Interviewer: The target is a pyrin domain-containing protein from Cyprinoidei: MGIFSLILLVNSLKELLEAELKEFQWHLQKDHECISKSDMEKQNRVKTVDKIMACFRPEEAVKITVDILRKMNQNNLAEQLENKHKKGNV

The starting binder is a nanobody: EVQLVESGGRLVRTGGSLRLSCAASGFIDSILAIGWFRQAPGKEREVVAAIRASDGRIWHADFVKGRFTISRDNAKNTVYLQMNSLKPEDTAVYYCAAIAVVLIGGDDDFKDYWGQGTQVTVSS

The two are predicted to dock like this:
Amino acid sequence: MGIFSLILLVNSLKELLEAELKEFQWHLQKDHECISKSDMEKQNRVKTVDKIMACFRPEEAVKITVDILRKMNQNNLAEQLENKHKKGNV
Amino acid sequence: EVQLVESGGRLVRTGGSLRLSCAASGFIDSILAIGWFRQAPGKEREVVAAIRASDGRIWHADFVKGRFTISRDNAKNTVYLQMNSLKPEDTAVYYCAAIAVVLIGGDDDFKDYWGQGTQVTVSS
């Protein structure tokens, strides 16, 4: 179960540009108490995925990622991630 | 760098069995997860099964549960896909792939490694 969520998160965050990753991280720390502003300061994709997987159950981690992508108007990525999660695909 | 080499794909009859192998070499300690993907003509590539490197935990896609089993032999650095009860819709090129953490420009990032693929054809 956790490995599937890891694959999905990695694939989604790889599609973000550097500036988009910073926006993702801002939403992540703003919306969730487990993740502080200092946790996300100057962090890369690897550290971002590590913190998400540490803070949330696998299914929650995917849902949170979908929600943030939608807030960022990354609607194609959000839809792809959500569909793959529902279908068990990557 | 990581290299992945698949083998074992061939023509089999409906209901038959086949075992695919993926030999991994290079900086294999950097691998987070390794598994099998497949792509049929005109379709998107889809994950079949995967293993998390740190603890060996496995996952299988719903469309292959009960029929396919992923496994690994750490001594040989080889990952297997045992395919049973094969159906014509299983016809595809099967790829071994891994997600690794590598240093790019002095910082950690994710990198995918792919084998060249092995053809599995299931006849009626």

Where do they meet?

Designer: On a largely helical surface, where the target's hydrophobic Ile3, Phe4, Leu6, Ile7, Val10, Val46 and Val49 lie among polar and charged residues. All structures and binding effects here are computed, not measured. Numbering runs sequentially along each chain, following no antibody scheme.

Interviewer: Binder Asp112, in CDR3, forms a salt bridge with target Lys14. Does the D112N variant gain or lose affinity?

Designer: It is predicted to lose affinity, so the start remains the running best. No reliable pose emerges, but removing the charge may cost an attraction this design depends on.

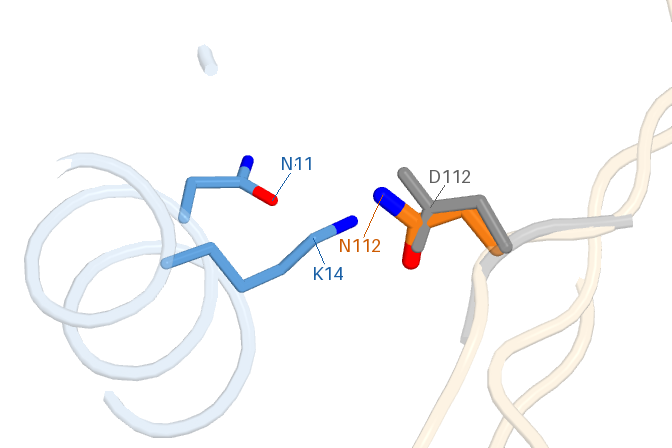
D112N laid onto the earlier pose, with the old side chain gray, the new one orange, and target Asn11 and Lys14 blue. Dashes in these pictures mark polar contacts in a single prediction; the text follows the consensus of the predictions, so the two can differ.

Interviewer: Binder Leu32, in CDR1, has no lasting contact, while CDR3's Asp108 makes a backbone hydrogen bond with target Asn44 and rests against Val46. Is L32R + D108E predicted to be an improvement?

Designer: Yes, a large one, and it becomes the running best. Arg32 forms a salt bridge with target Asp50. Glu108 still meets Asn44 and Val46 and also pairs with target Lys47. Matching charges and longer reach probably help, though this variant cannot divide the credit between the swaps.

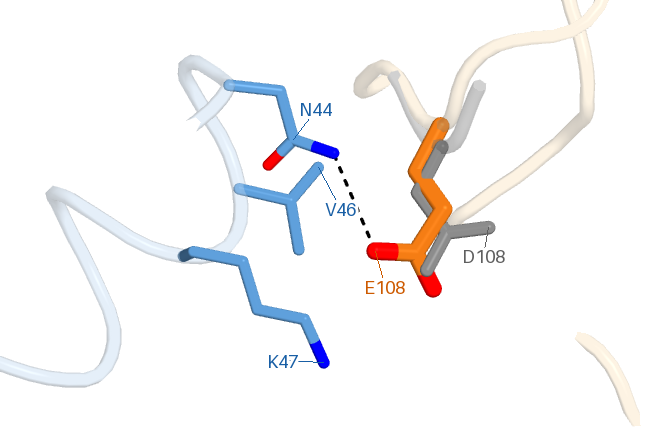
D108E with target Asn44, Val46 and Lys47.

Interviewer: The binder's Phe110, in CDR3, nestles among target Val10, Lys14, Arg45, Val46 and Val49. Is the F110L version a better binder?

Designer: No, it is modelled as a far poorer one. The pose shifts, leucine lands on target Leu6, Ile7 and Val10, and binder Trp59 leaves target Ile3 and Phe4. Leucine seems unable to fill the ring's place and hold the binder in position.

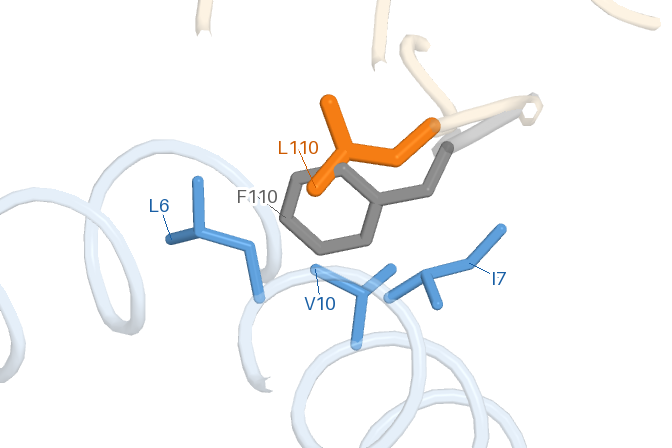
F110L with target Leu6, Ile7 and Val10, the old binder laid onto the new pose.

Interviewer: In CDR2, binder Ala50 touches target Ile3. Could A50K cost the binder some grip?

Designer: Yes, the predicted grip loosens sharply, and the binder's placement becomes uncertain. A long, charged lysine probably fits badly where a methyl group meets a hydrophobic surface.

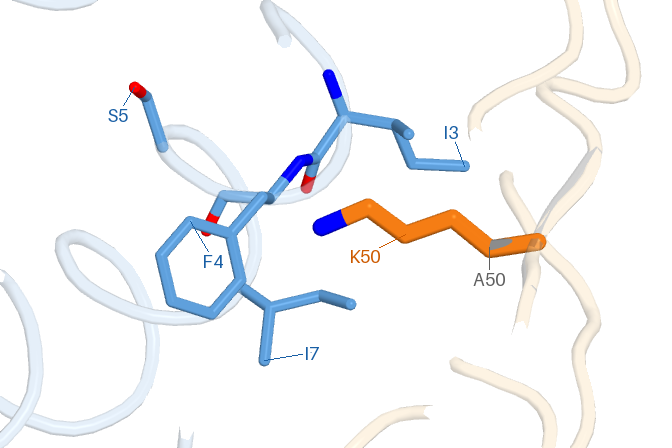
A50K laid onto the earlier pose, with target Ile3, Phe4, Ser5 and Ile7.

Interviewer: Binder Asp109, in CDR3, makes a salt bridge with target Arg45. Would binding be better or worse after D109Q?

Designer: Worse, by prediction. Glutamine only grazes target Val46, and binder Asp107 loses its hold on target Asn44. The lost charge pair may also have been steadying this stretch of the loop.

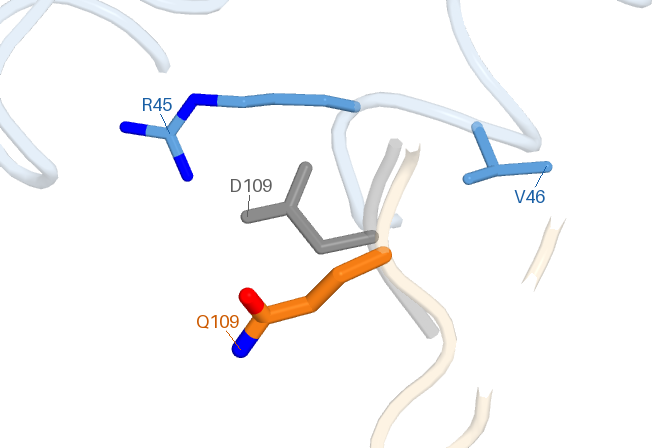
D109Q with target Arg45 and Val46.

Interviewer: In the running best, which carries L32R + D108E, Asp112 still pairs with target Lys14. Tell me whether D112N gains or loses affinity here.

Designer: It gains predicted affinity and is carried forward. Asn112 trades the salt bridge for a hydrogen bond to target Asn11. The same swap hurts the starting design, so perhaps the trade pays only once other contacts secure the binder.

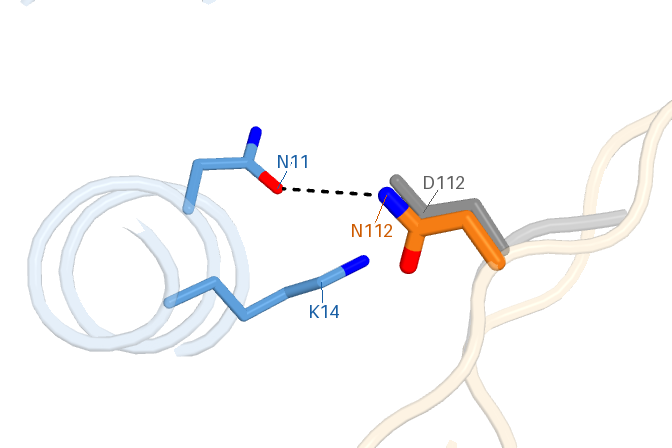
D112N with target Asn11 and Lys14.

Interviewer: Binder Arg32 pairs with target Asp50, and CDR3's Asp107 lies against target Asn44 and hydrogen-bonds to it. Does R32A + D107S improve on the running best?

Designer: No, it is predicted to be a big step backward, with no dependable pose. Both shorter side chains may fail to reach their partners, but their effects cannot be separated here.

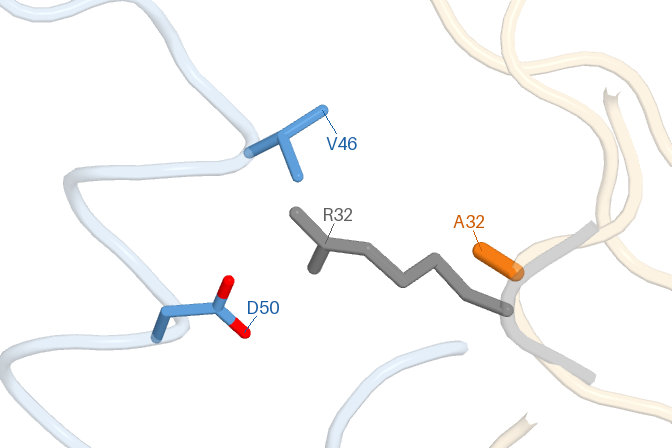
R32A with target Val46 and Asp50.

Interviewer: R32W alone replaces the binder's partner for target Asp50. Is that version a better binder?

Designer: No, it is expected to be much poorer. Tryptophan settles against target Leu6 and Val10, while the salt bridge and binder Asn112's hydrogen bond to target Asn11 disappear. The added hydrophobic contact apparently cannot make up for them.

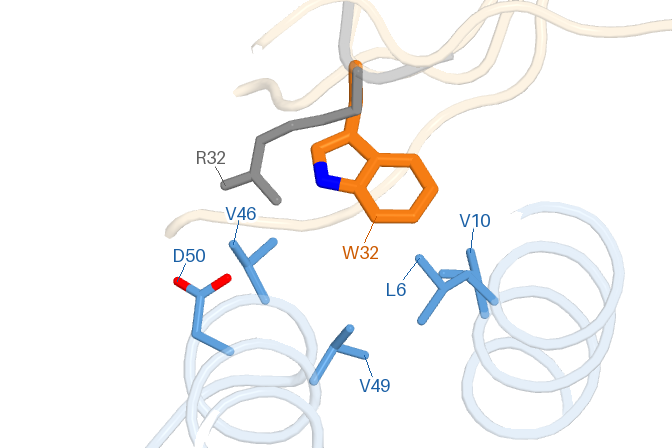
R32W with target Leu6, Val10, Val46, Val49 and Asp50.

Interviewer: Could D107K, replacing the binder aspartate that hydrogen-bonds to target Asn44, cost some grip?

Designer: Yes, the computed grip loosens. Lysine finds no stable partner. It cannot accept a hydrogen bond through its side chain, and its positive charge may be unwelcome near target Arg45 and Lys47.

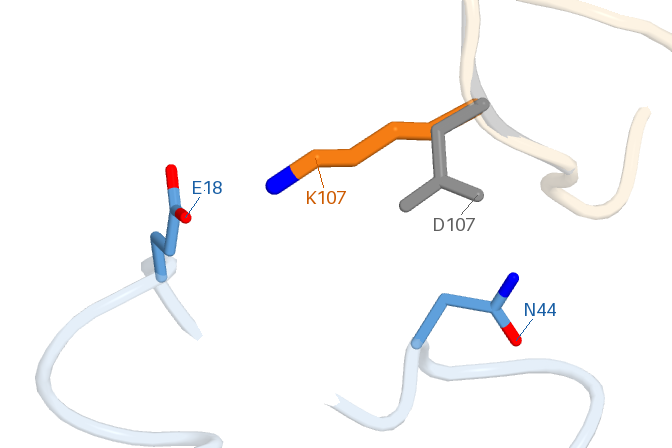
D107K with target Glu18 and Asn44.

Interviewer: Back at binder Arg32 and its salt bridge to target Asp50, would binding be better or worse after R32H?

Designer: Far worse, the prediction says, and it offers no trustworthy pose. Histidine is shorter and mostly neutral, so it is probably a poor partner for that aspartate.

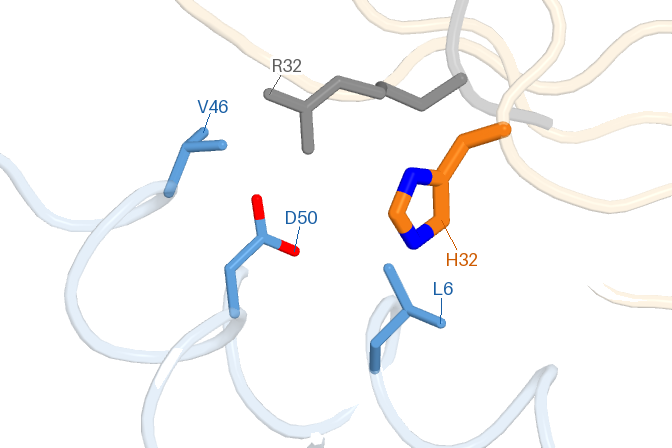
R32H with target Leu6, Val46 and Asp50.

Interviewer: Binder Phe110 now contacts target Val10, Lys14, Val46 and Val49. Does the F110W variant gain or lose affinity?

Designer: It loses a great deal of predicted affinity and cannot be placed with confidence. Since the smaller leucine also fares badly, I infer a snug site that suits phenylalanine and lacks room for a double ring.

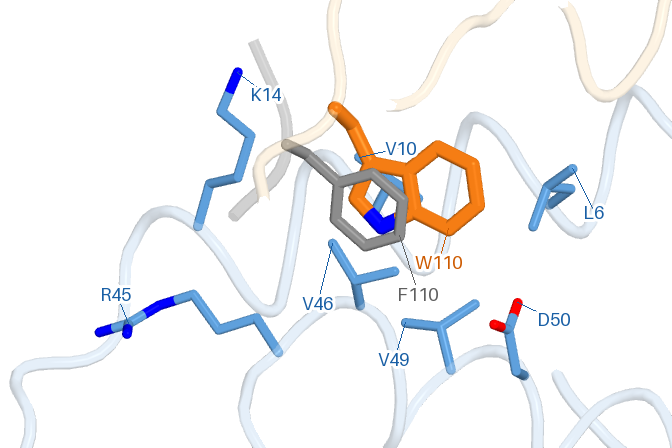
F110W with target residues including Val10, Lys14, Val46 and Val49.

Interviewer: Binder Glu108 engages target Asn44, Val46 and Lys47, while Lys111, also in CDR3, just brushes target Lys14. Is E108D + K111V predicted to be an improvement?

Designer: No, a step backward. Asp108 touches Val46 and makes a backbone hydrogen bond with Asn44, but no longer reaches Lys47. Val111 still only skims Lys14. The shorter side chain at 108 is a plausible cause, though the valine could contribute.

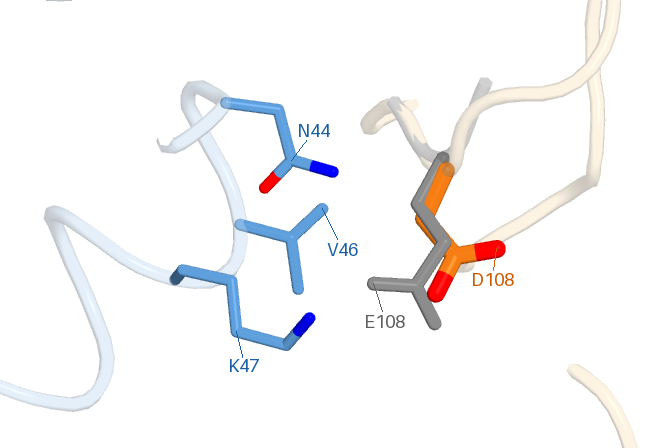
E108D with target Asn44, Val46 and Lys47.

Interviewer: Binder Asp107 holds target Asn44, and Asp109 pairs with target Arg45. Is the D107E + D109E version a better binder than the running best?

Designer: No, it is modelled as much poorer. Glu107 hardly meets Asn44, and Glu109 gives up its salt bridge and sits near the like charge of target Glu18. A hydrogen bond appears between binder Glu44 and target Asn89, without rescuing it. The charges are unchanged, so length seems to matter at one or both positions.

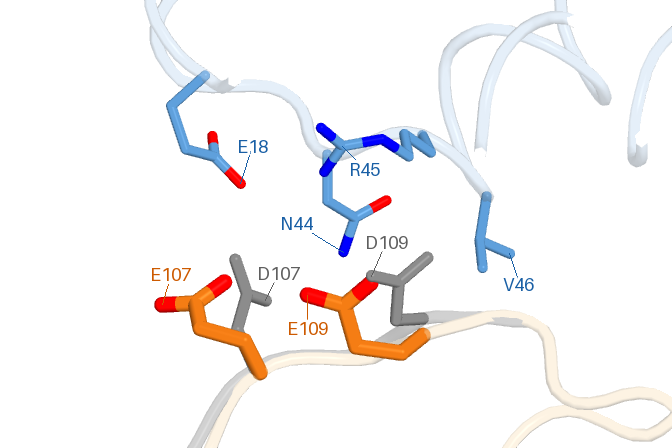
D107E + D109E with target Glu18, Asn44, Arg45 and Val46.

Interviewer: In CDR3, binder Ile99 rests on target Ile7 and Val10. Could I99Y cost some grip?

Designer: Yes, the predicted grip loosens greatly. Tyrosine touches the same residues, and binder Glu108 gains a backbone hydrogen bond to target Asn44. However, binder Phe110 loses target Lys14, and Asn112 loses target Asn11. The bulkier ring may push neighbouring contacts out of line.

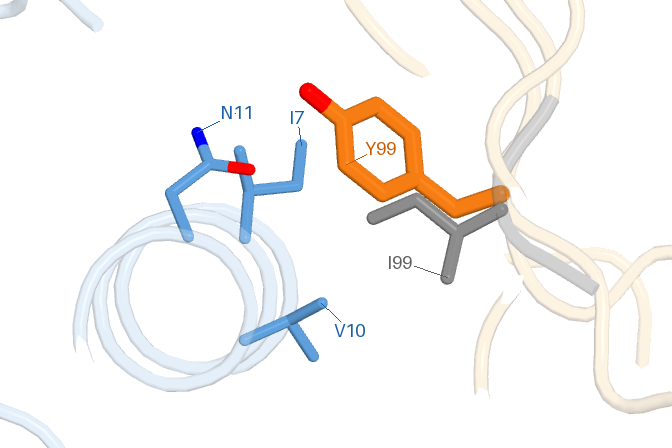
I99Y with target Ile7, Val10 and Asn11.

Interviewer: Binder Ala33, in CDR1, has no consistent target contact in the running best. Would binding be better or worse after A33I?

Designer: Better, as computed, so this becomes the running best. Isoleucine reaches target Leu6 and Ile7, probably filling a hydrophobic gap that alanine leaves open.

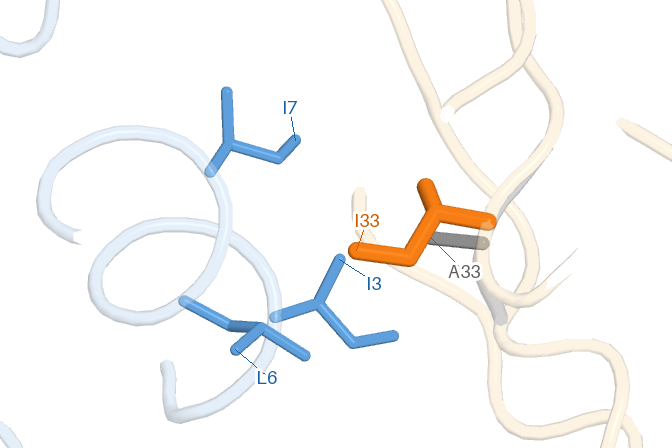
A33I with target Ile3, Leu6 and Ile7.

Interviewer: Binder Glu108 hydrogen-bonds to target Asn44, leans on Val46 and forms a salt bridge with Lys47. Tell me whether E108M gains or loses affinity.

Designer: Neither; predicted affinity is about the same, and Glu108 stays. Methionine drops the polar bonds but lies along Val46 and Lys47. That packing may compensate, which suggests reach matters more than charge here.

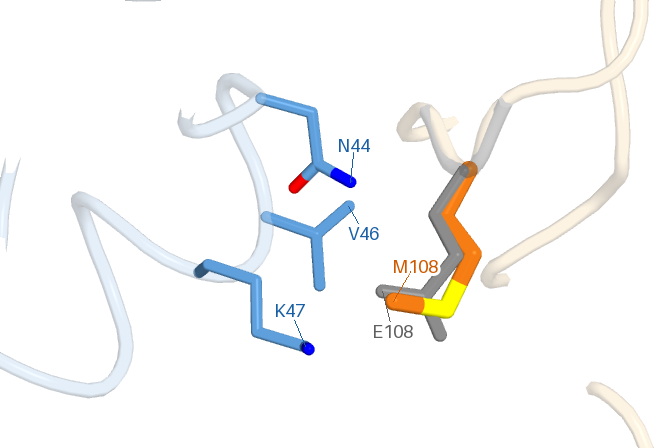
E108M with target Asn44, Val46 and Lys47.

Interviewer: Which design ranks best overall?

Designer: The one carrying L32R + A33I + D108E + D112N. It has a confidently modelled interface and is predicted to bind far better than the start. Its sequence is: EVQLVESGGRLVRTGGSLRLSCAASGFIDSIRIIGWFRQAPGKEREVVAAIRASDGRIWHADFVKGRFTISRDNAKNTVYLQMNSLKPEDTAVYYCAAIAVVLIGGDEDFKNYWGQGTQVTVSS

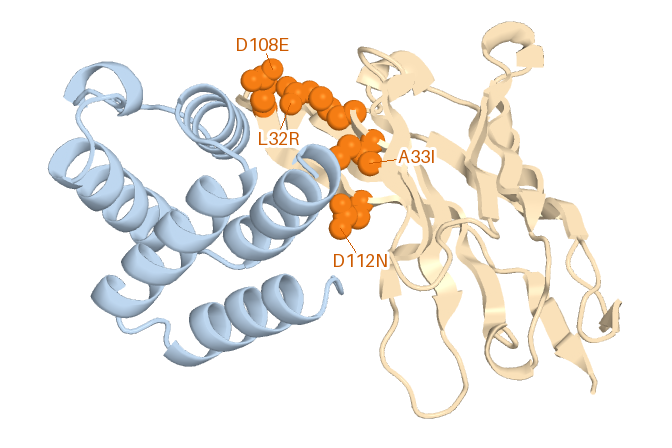
The whole final complex, target pale blue and binder pale orange, with side chains that differ from the start as orange spheres.

Interviewer: What does this target want from a binder?

Designer: The predictions favor closely fitted hydrophobic side chains. Binder Phe110 sits among target Val10, Lys14, Arg45, Val46 and Val49, while Ile33 and Ile99 together cover target Leu6, Ile7 and Val10.

Around them, they favor well-placed polar partners: binder Arg32 for target Asp50, Asp107 for target Asn44, and Asp109 for target Arg45. Binder position 108 takes a long side chain, with glutamate and methionine about equal. Asn112, facing target Asn11, is favored with Arg32 and Glu108 present, but not in the starting design.

They argue against lysine at binder positions 50 and 107, tyrosine at 99, leucine or tryptophan at 110, giving up the charge at 32 or 109, and lengthening the aspartates at 107 and 109 together.